# Side-chain swaps in a minibinder against a phage head closure protein

The target is a phage head closure protein from Bacillota.

Target sequence: MWNDIAYLGHVEVVENQCGDIYDTMVYSQLVYCNKKSIRQSEFYQAQAVGLKPTLILELMLSDYDGQEYVKFNEEEYSVLRTYETSKERIELTLTKGVNHGNA

Starting binder: MIKFILNGKEVILRDLKIIIGEDFTIAVGKDENGNTFVLEKERRGDEIHFNVWKLDEEKNALVQVELSEKKKKEVLKQHEKEVKEYIKKLLQ

A model of the two together, with the target as the first chain:
Amino acid sequence: MWNDIAYLGHVEVVENQCGDIYDTMVYSQLVYCNKKSIRQSEFYQAQAVGLKPTLILELMLSDYDGQEYVKFNEEEYSVLRTYETSKERIELTLTKGVNHGNA
Amino acid sequence: MIKFILNGKEVILRDLKIIIGEDFTIAVGKDENGNTFVLEKERRGDEIHFNVWKLDEEKNALVQVELSEKKKKEVLKQHEKEVKEYIKKLLQ
């Protein structure tokens, strides 16, 4: 049973009417998910490589297409780690904030 | 050392950093090209999970390395040996 929703996102390069080129965030794919707490192992693993996890979302593997960003509960996150926990499910470990350019 | 085949090439990890917790062990190492890999043995309920991730520096993310179950068992034995050797060094 899926208790939550999230929007999977990616960066798109757009051009305005003046010919300026900007990066913009597009959260076009709604997915059903479950929020999970960070395990101690996941925290230490991420810290060892300089990453700071804040939450985990579990979703259907078929709904995930490699997206690097997630919007959940009106906040934006970056995907720090993926883990296919079974043939059907994947966990996304997320950190608050996104680092996209002002091109 | 820990070694395995990824995309037809041998990955060899030396000088591993070991992290030990109550229900997990983690090994972090770099190959000869500077790629960072993270290995983790973790208890999840009654099951033991062992996986390998590669740090993708462009995405700033850990991407799971796909290994067959046979290859996972081979790498897990190497991981456990490295953890044992690390513990022996701590106790001397």

All structures and changes in binding described here are computed predictions, not measurements.

## V38H/N51F/K59H

The starting binder is the first reference. Its Val38, on strand 5, rests against target Gln45; Asn51, on strand 6, hydrogen-bonds to target Tyr83; and loop residue Lys59 touches target Glu68.

Predicted binding is greatly reduced. The variant cannot be placed reliably on the target, so its contacts are unknown. Two new rings on the sheet may crowd the interface, but no single swap can be blamed.

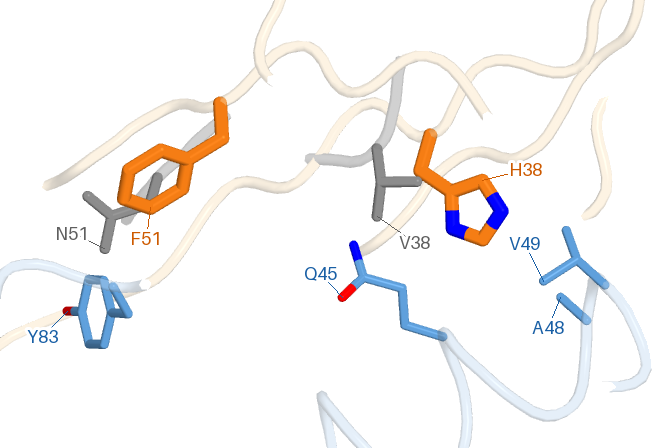
V38H and N51F near target Gln45 and Tyr83, with old side chains in gray, new ones in orange and target residues in blue. In every panel, a dashed line is a polar contact in that particular model; the text goes by what most predictions agree on, which may be fewer bonds.

## E40Y/E42L

Binder Glu40 and Glu42, on strand 5, both hydrogen-bond to target Ser41, and form salt bridges with target Arg81 and Arg39, respectively.

The result is a large predicted loss, with no dependable binding mode. Removing both carboxylates plausibly leaves this polar, arginine-bearing patch without suitable partners.

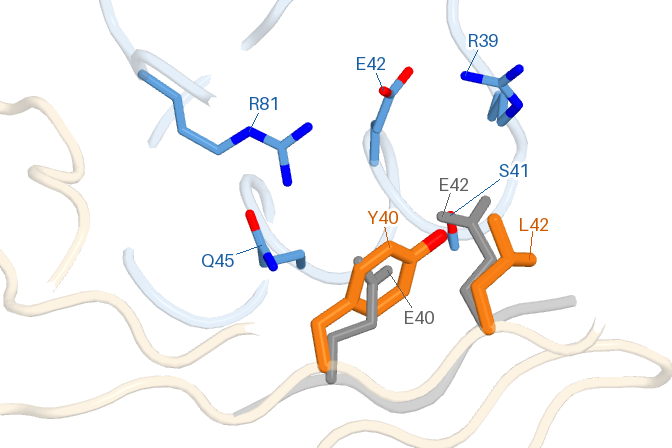
E40Y/E42L laid onto the reference pose, near target Arg39, Ser41 and Arg81.

## N51Q

This swap lengthens binder Asn51, which both packs against and hydrogen-bonds to target Tyr83.

Predicted binding is essentially unchanged, and the reference stays. Gln51 keeps the packing without the hydrogen bond, while binder Asn60 picks up a contact with target Leu51. That hydrogen bond appears dispensable.

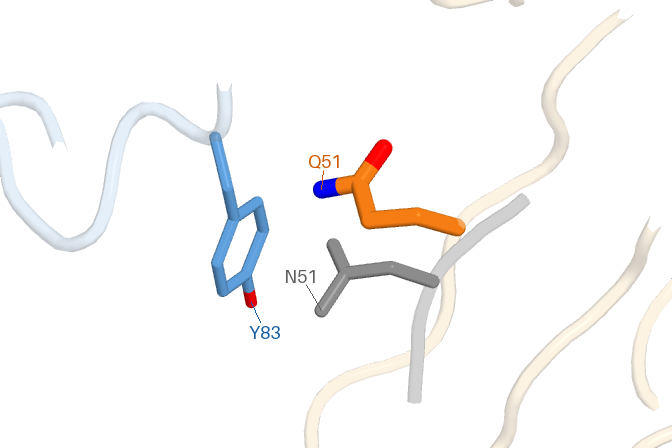
N51Q beside target Tyr83.

## F24L/N51A/E80D

Binder Phe24, on strand 4, lies against Gln40, Ser41 and Tyr44 of a target helix. Binder Asn51 meets target Tyr83, while Glu80, in the binder's helix, has no steady target contact.

Together the swaps are predicted to impair binding, and the variant's placement is uncertain. Leucine may cover the target helix less well than a broad aromatic ring, although the other swaps could contribute.

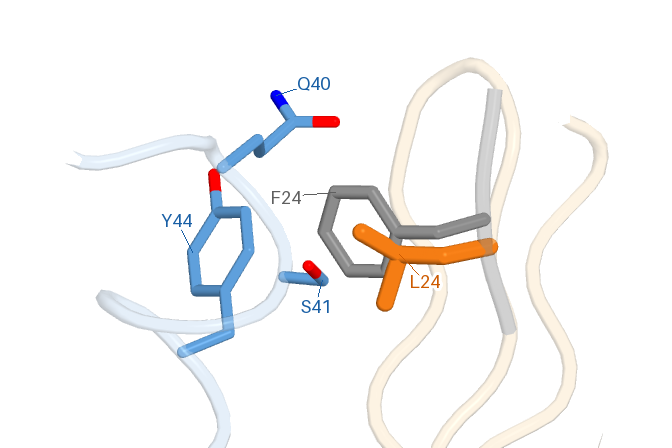
F24L beside target Gln40, Ser41 and Tyr44.

## I26K/V38S/R44L

Binder Ile26, on strand 4, touches target Ser41 and joins Val38 against target Gln45. Binder Arg44, on strand 5, forms salt bridges with target Glu42 and Glu91, contacts target Arg39 and Tyr83, and lies near the target's positive Lys36 and Arg81.

Predicted binding falls sharply, and no trustworthy complex emerges. Losing nonpolar packing and the salt-bridging charge at once is a likely cause.

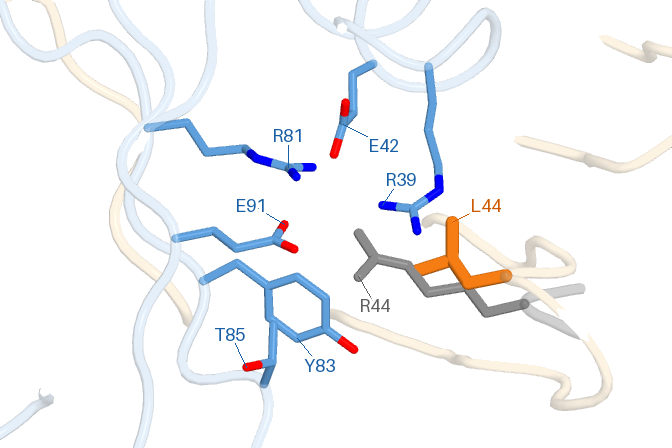
R44L laid onto the reference pose, near target Arg39, Glu42 and Glu91.

## W53Y/A61S

Binder Trp53, on strand 6, spans target Gln45, Arg81 and Tyr83 and hydrogen-bonds to the backbone of target Thr82. Binder Ala61, on strand 7, touches target Leu80.

This pair gives a predicted loss, with a geometry too uncertain to read. Tyrosine probably cannot reproduce both the breadth of the indole and the position of its NH, though the serine's effect is not separated out.

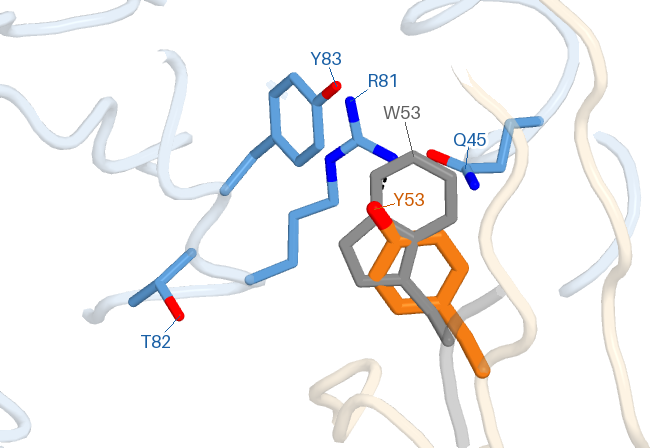
W53Y among target Gln45, Arg81, Thr82 and Tyr83.

## A61Y

Here binder Ala61 alone changes, trading the methyl group that meets target Leu80 for an aromatic side chain.

Predicted binding stays about level, so the starting binder remains the reference. Tyr61 still contacts only target Leu80. There seems to be room for bulk, but the ring finds no new partner.

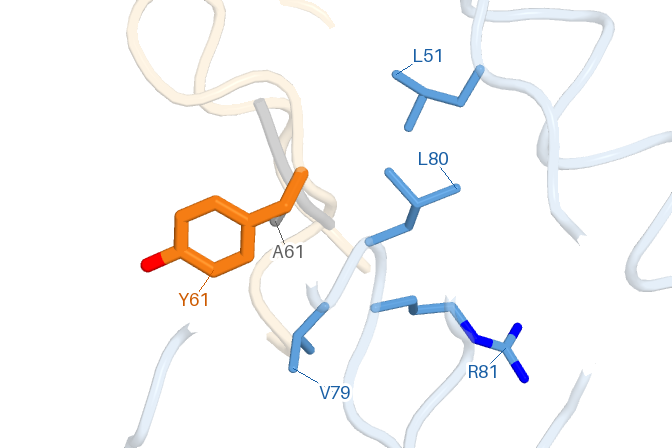
A61Y near target Val79 and Leu80.

## N51G/A61M

Binder Asn51 gives up the side chain that engages target Tyr83, and binder Ala61, next to target Leu80, becomes long and flexible.

Predicted binding is improved, and this variant becomes the reference. Gly51 makes no steady contact, whereas Met61 reaches target Val79 as well as Leu80. Wider hydrophobic contact could explain the gain, as could freeing space beside Tyr83; neither swap is tried alone.

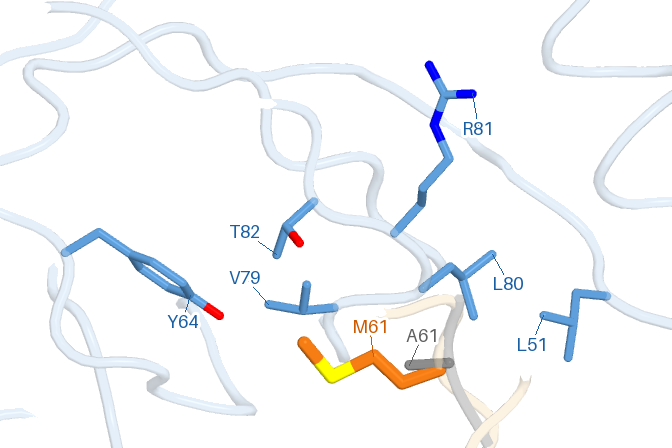
A61M near target Leu51, Val79 and Leu80.

## E40Q

Binder Glu40, which hydrogen-bonds to target Ser41 and pairs with target Arg81, becomes a neutral amide of similar size.

There is no appreciable change in predicted binding, and the reference stands. Binder Gln40 simply rests against Ser41. The salt bridge may be worth little once the cost of stripping water from its charges is paid.

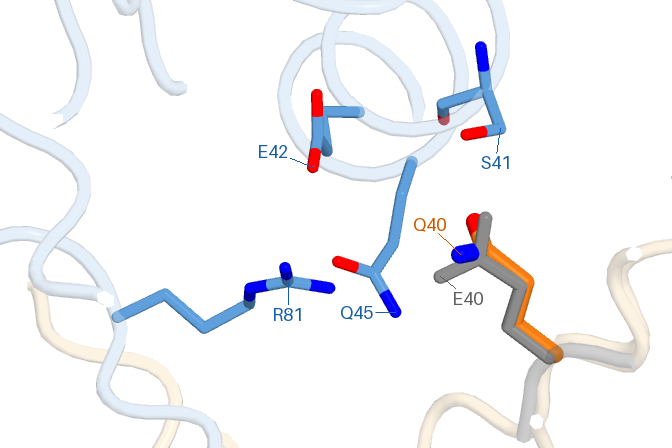
E40Q near target Ser41, Gln45 and Arg81.

## R44F/M61F

Phenylalanine replaces both binder Arg44, the partner of target Glu42 and Glu91, and binder Met61, which covers target Val79 and Leu80.

The predicted loss is large, and the model settles on no reliable arrangement. Since position 61 tolerated tyrosine earlier, suspicion falls mainly on the missing arginine.

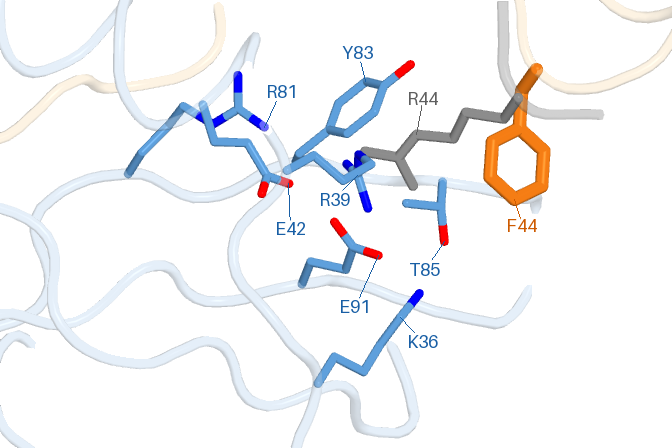
R44F among target Arg39, Glu42 and Glu91.

## K3E/M61S/E66K

Binder Lys3, on strand 1, makes no lasting target contact. Binder Met61 lies on target Val79 and Leu80, and Glu66, in a binder loop, sits near the like-charged target Glu84.

Predicted binding is about unchanged, and the variant is not kept. Glu3 stays off the interface, Ser61 retains only Leu80, and Lys66 forms a salt bridge with Glu84. Binder Glu40 also gains a hydrogen bond to target Gln45. Better charge pairing may offset poorer packing.

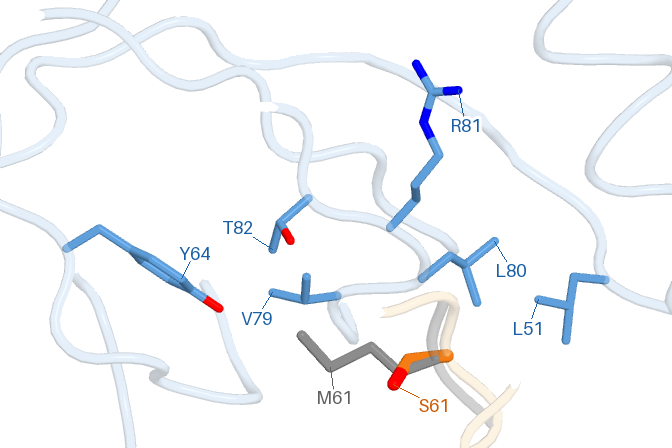
M61S near target Val79 and Leu80.

## L62G/Q64T

Both positions lie on binder strand 7. Leu62 makes backbone-to-backbone hydrogen bonds with target Leu80 and Thr82, and its side chain meets target Gln45, Val49 and Arg81. Gln64 touches target Tyr83 and hydrogen-bonds to the backbone of target Glu84.

Predicted binding is reduced. Gly62 keeps only the backbone bond to Leu80, and Thr64 merely grazes Thr82. Binder Trp53 also loses its bond to Thr82, and binder Arg44 its contacts with target Arg39 and Glu42. The original side chains probably help seat the whole sheet.

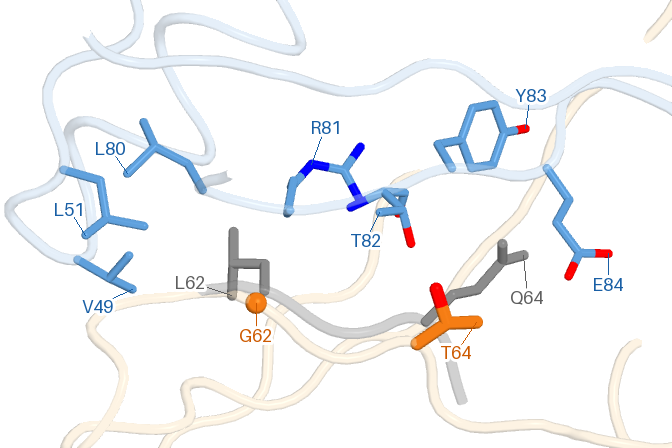
L62G/Q64T near target Val49, Leu80, Thr82 and Glu84.

## E40Q/N60Q/E66K

Binder Glu40 engages target Ser41 and Arg81. Asn60, on binder strand 7, only brushes target Leu51, Val79 and Leu80, and binder Glu66 faces target Glu84.

The combination brings a predicted gain and becomes the reference. Binder Gln40 rests on Ser41, Gln60 packs against Leu51, and Lys66 turns a likely repulsion from Glu84 into a salt bridge. E40Q was neutral alone, which points toward the other two swaps without separating them.

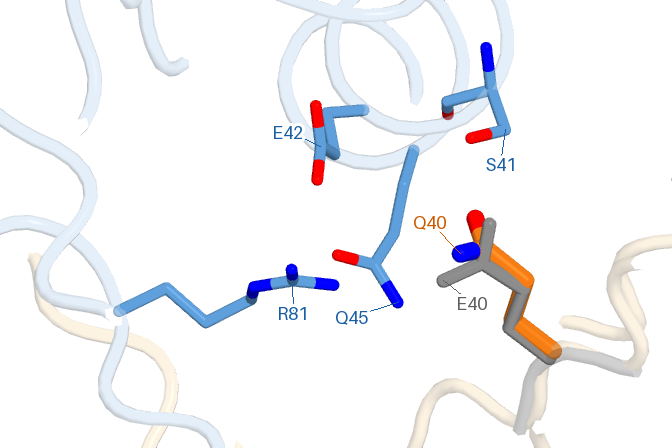
E40Q beside target Ser41 and Arg81.

## I26L/R44E

Binder Ile26 now lies against target Tyr44 and Gln45. Binder Arg44, whose charge this variant reverses, still bridges target Glu42 and Glu91.

These swaps are predicted to impair binding severely. Leu26 keeps the same partners, but Glu44 hardly reaches target Arg39. Binder Gln40 also leaves target Ser41, and binder His49 loses its hydrogen bond to target Tyr83. Despite the positive residues nearby, the target's two glutamates seem to decide which charge fits here.

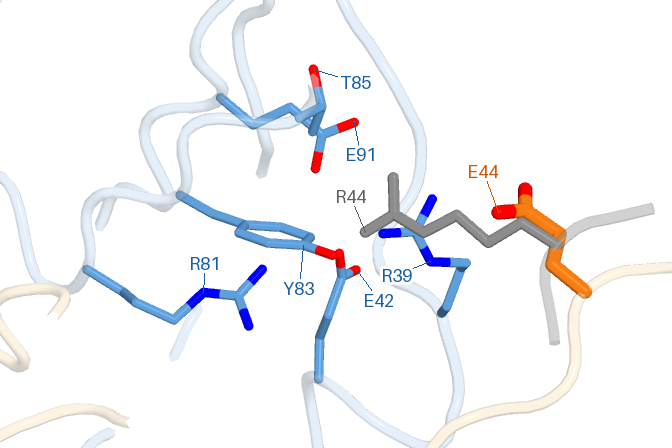
R44E among target Arg39, Glu42, Arg81 and Glu91.

## R44W/Q64R

Tryptophan replaces the binder's salt-bridging Arg44, and arginine replaces binder Gln64, which contacts target Tyr83 and the backbone of Glu84.

The outcome is a predicted loss. Trp44 lies against target Arg39, Tyr83 and Thr85, while Arg64 only skims target Thr82 and Glu84. Binder Leu62 loses its backbone bond to Thr82, and packing on target Ser41 is lost at binder positions 40 and 42. The new aromatic contacts apparently do not repay these losses.

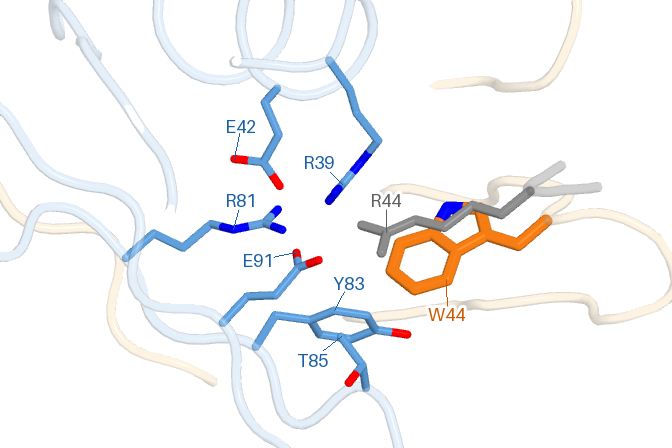
R44W near target Arg39, Tyr83 and Thr85.

## R44F

This variant changes only binder Arg44, which touches target Arg39 while pairing with target Glu42 and Glu91.

Predicted binding is greatly reduced. Phe44 still touches Arg39 but cannot form salt bridges, and binder His49 no longer packs against target Tyr83. This single swap isolates the arginine's importance, most likely as a partner for the two glutamates, and fits the losses in every other variant that replaces it.

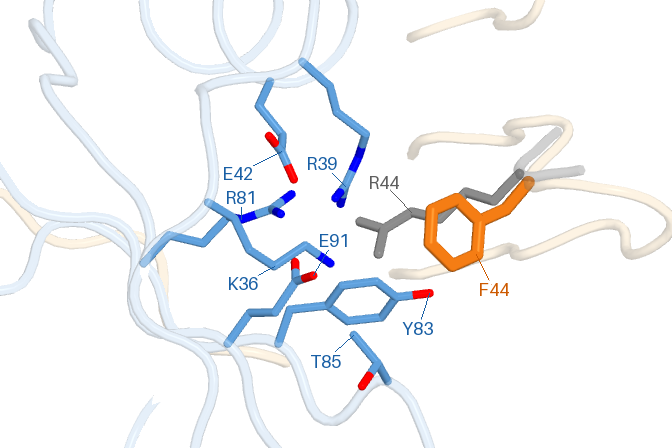
R44F near target Arg39, Glu42, Tyr83 and Glu91.

## I26N

A small polar amide replaces binder Ile26, which contacts Tyr44 and Gln45 on the target helix.

Predicted binding is effectively unchanged, so isoleucine stays. Asn26 keeps the Gln45 contact and hydrogen-bonds to the backbone of target Ser41. Binder Gln40 gains hydrogen bonds to that backbone and to target Arg81. Polar contacts seem to compensate for the lost packing on Tyr44.

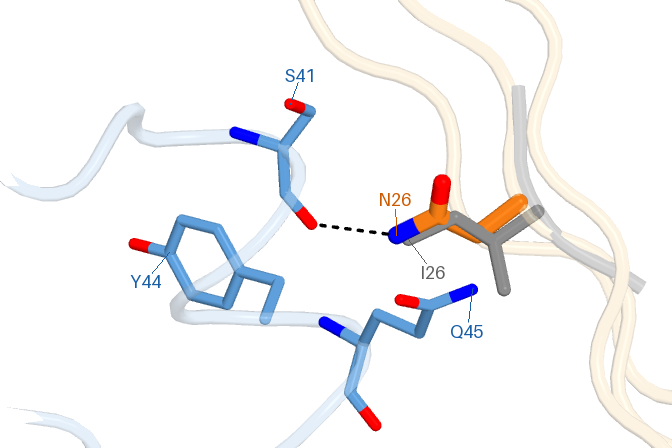
I26N beside target Ser41, Tyr44 and Gln45.

## H49L

Binder His49, on strand 6, leans on target Tyr83 and hydrogen-bonds to it. Leucine is similar in size but nonpolar.

The swap is predicted to improve binding, and the variant becomes the reference. Leu49 makes only glancing contact with target Tyr83 and Thr85, while binder Gln40 gains a hydrogen bond to target Gln45. The contacts do not readily explain the gain.

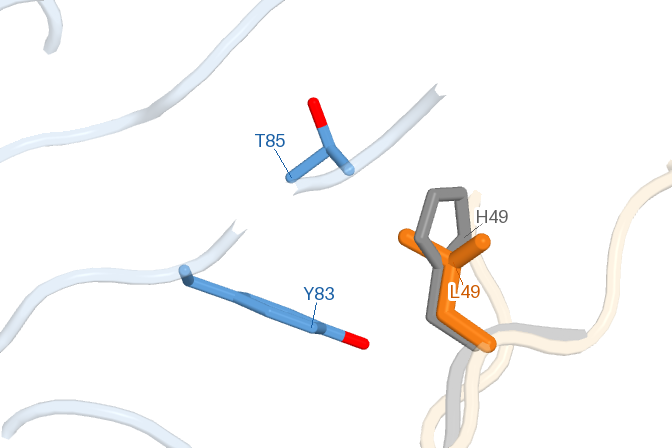
H49L beside target Tyr83 and Thr85.

## F24M/M61Y/L62V

Binder Phe24 covers target Gln40, Ser41 and Tyr44, and binder Met61 touches target Leu80. Binder Leu62 contacts target Gln45, Val49, Leu51 and Arg81, with backbone bonds to Leu80 and Thr82.

A large predicted loss follows. Met24 misses target Gln40, Tyr61 keeps Leu80, and Val62 retains only the Arg81 contact and the Leu80 backbone bond. Binder Lys59 also loses its salt bridge to target Glu68. Valine is probably too short to reach the target helix, though F24M may share the blame.

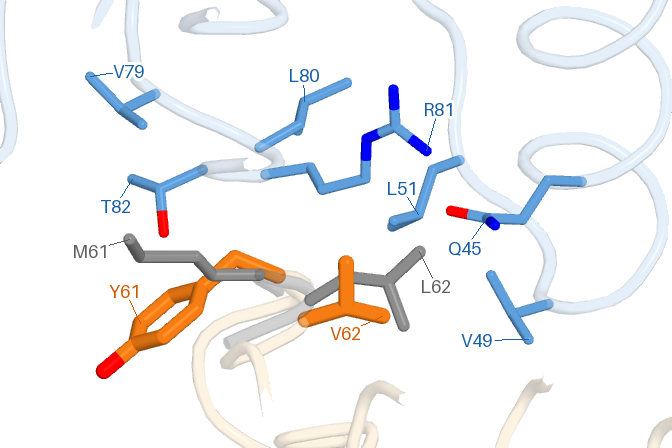
L62V and M61Y near target Gln45, Val49, Leu80 and Arg81.

## What the predictions favor

The best design carries E40Q/H49L/N51G/N60Q/A61M/E66K, and its predicted binding is greatly improved over the start, with a confidently modelled interface.

Final binder: MIKFILNGKEVILRDLKIIIGEDFTIAVGKDENGNTFVLQKERRGDEILFGVWKLDEEKQMLVQVKLSEKKKKEVLKQHEKEVKEYIKKLLQ

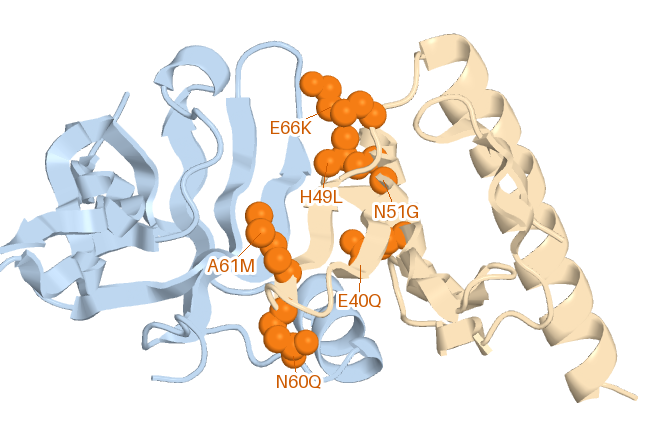
The final complex, with the target in pale blue, the binder in pale orange and side chains that differ from the start as orange spheres.

The predictions favor a binder sheet that pairs with the target strand at Leu80 and Thr82 while covering the neighboring helix. The clearest side-chain requirement is binder Arg44, opposite target Glu42 and Glu91. Every variant with an aliphatic, aromatic or acidic residue there fares worse.

Packing appears to rest on binder Phe24 against the helix, Trp53 across target Gln45, Arg81 and Tyr83, and Leu62 reaching target Val49 and Leu51. Binder Gln64 adds an amide that bonds to the target backbone. Variants that shrink these residues all show predicted losses, although each carries other swaps too.

Around this core, the favored combinations place binder Lys66 opposite target Glu84, Gln60 against target Leu51 and Met61 against target Leu80, with glycine at binder position 51. Leucine is preferred to histidine at position 49, and side-chain hydrogen bonds to target Tyr83 seem unnecessary. Binder position 26 accepts isoleucine or asparagine, and position 40 glutamate or glutamine. The changes to avoid are replacing Arg44, trimming the main packing residues, and putting bulky, largely nonpolar side chains at binder positions 40 and 42 together.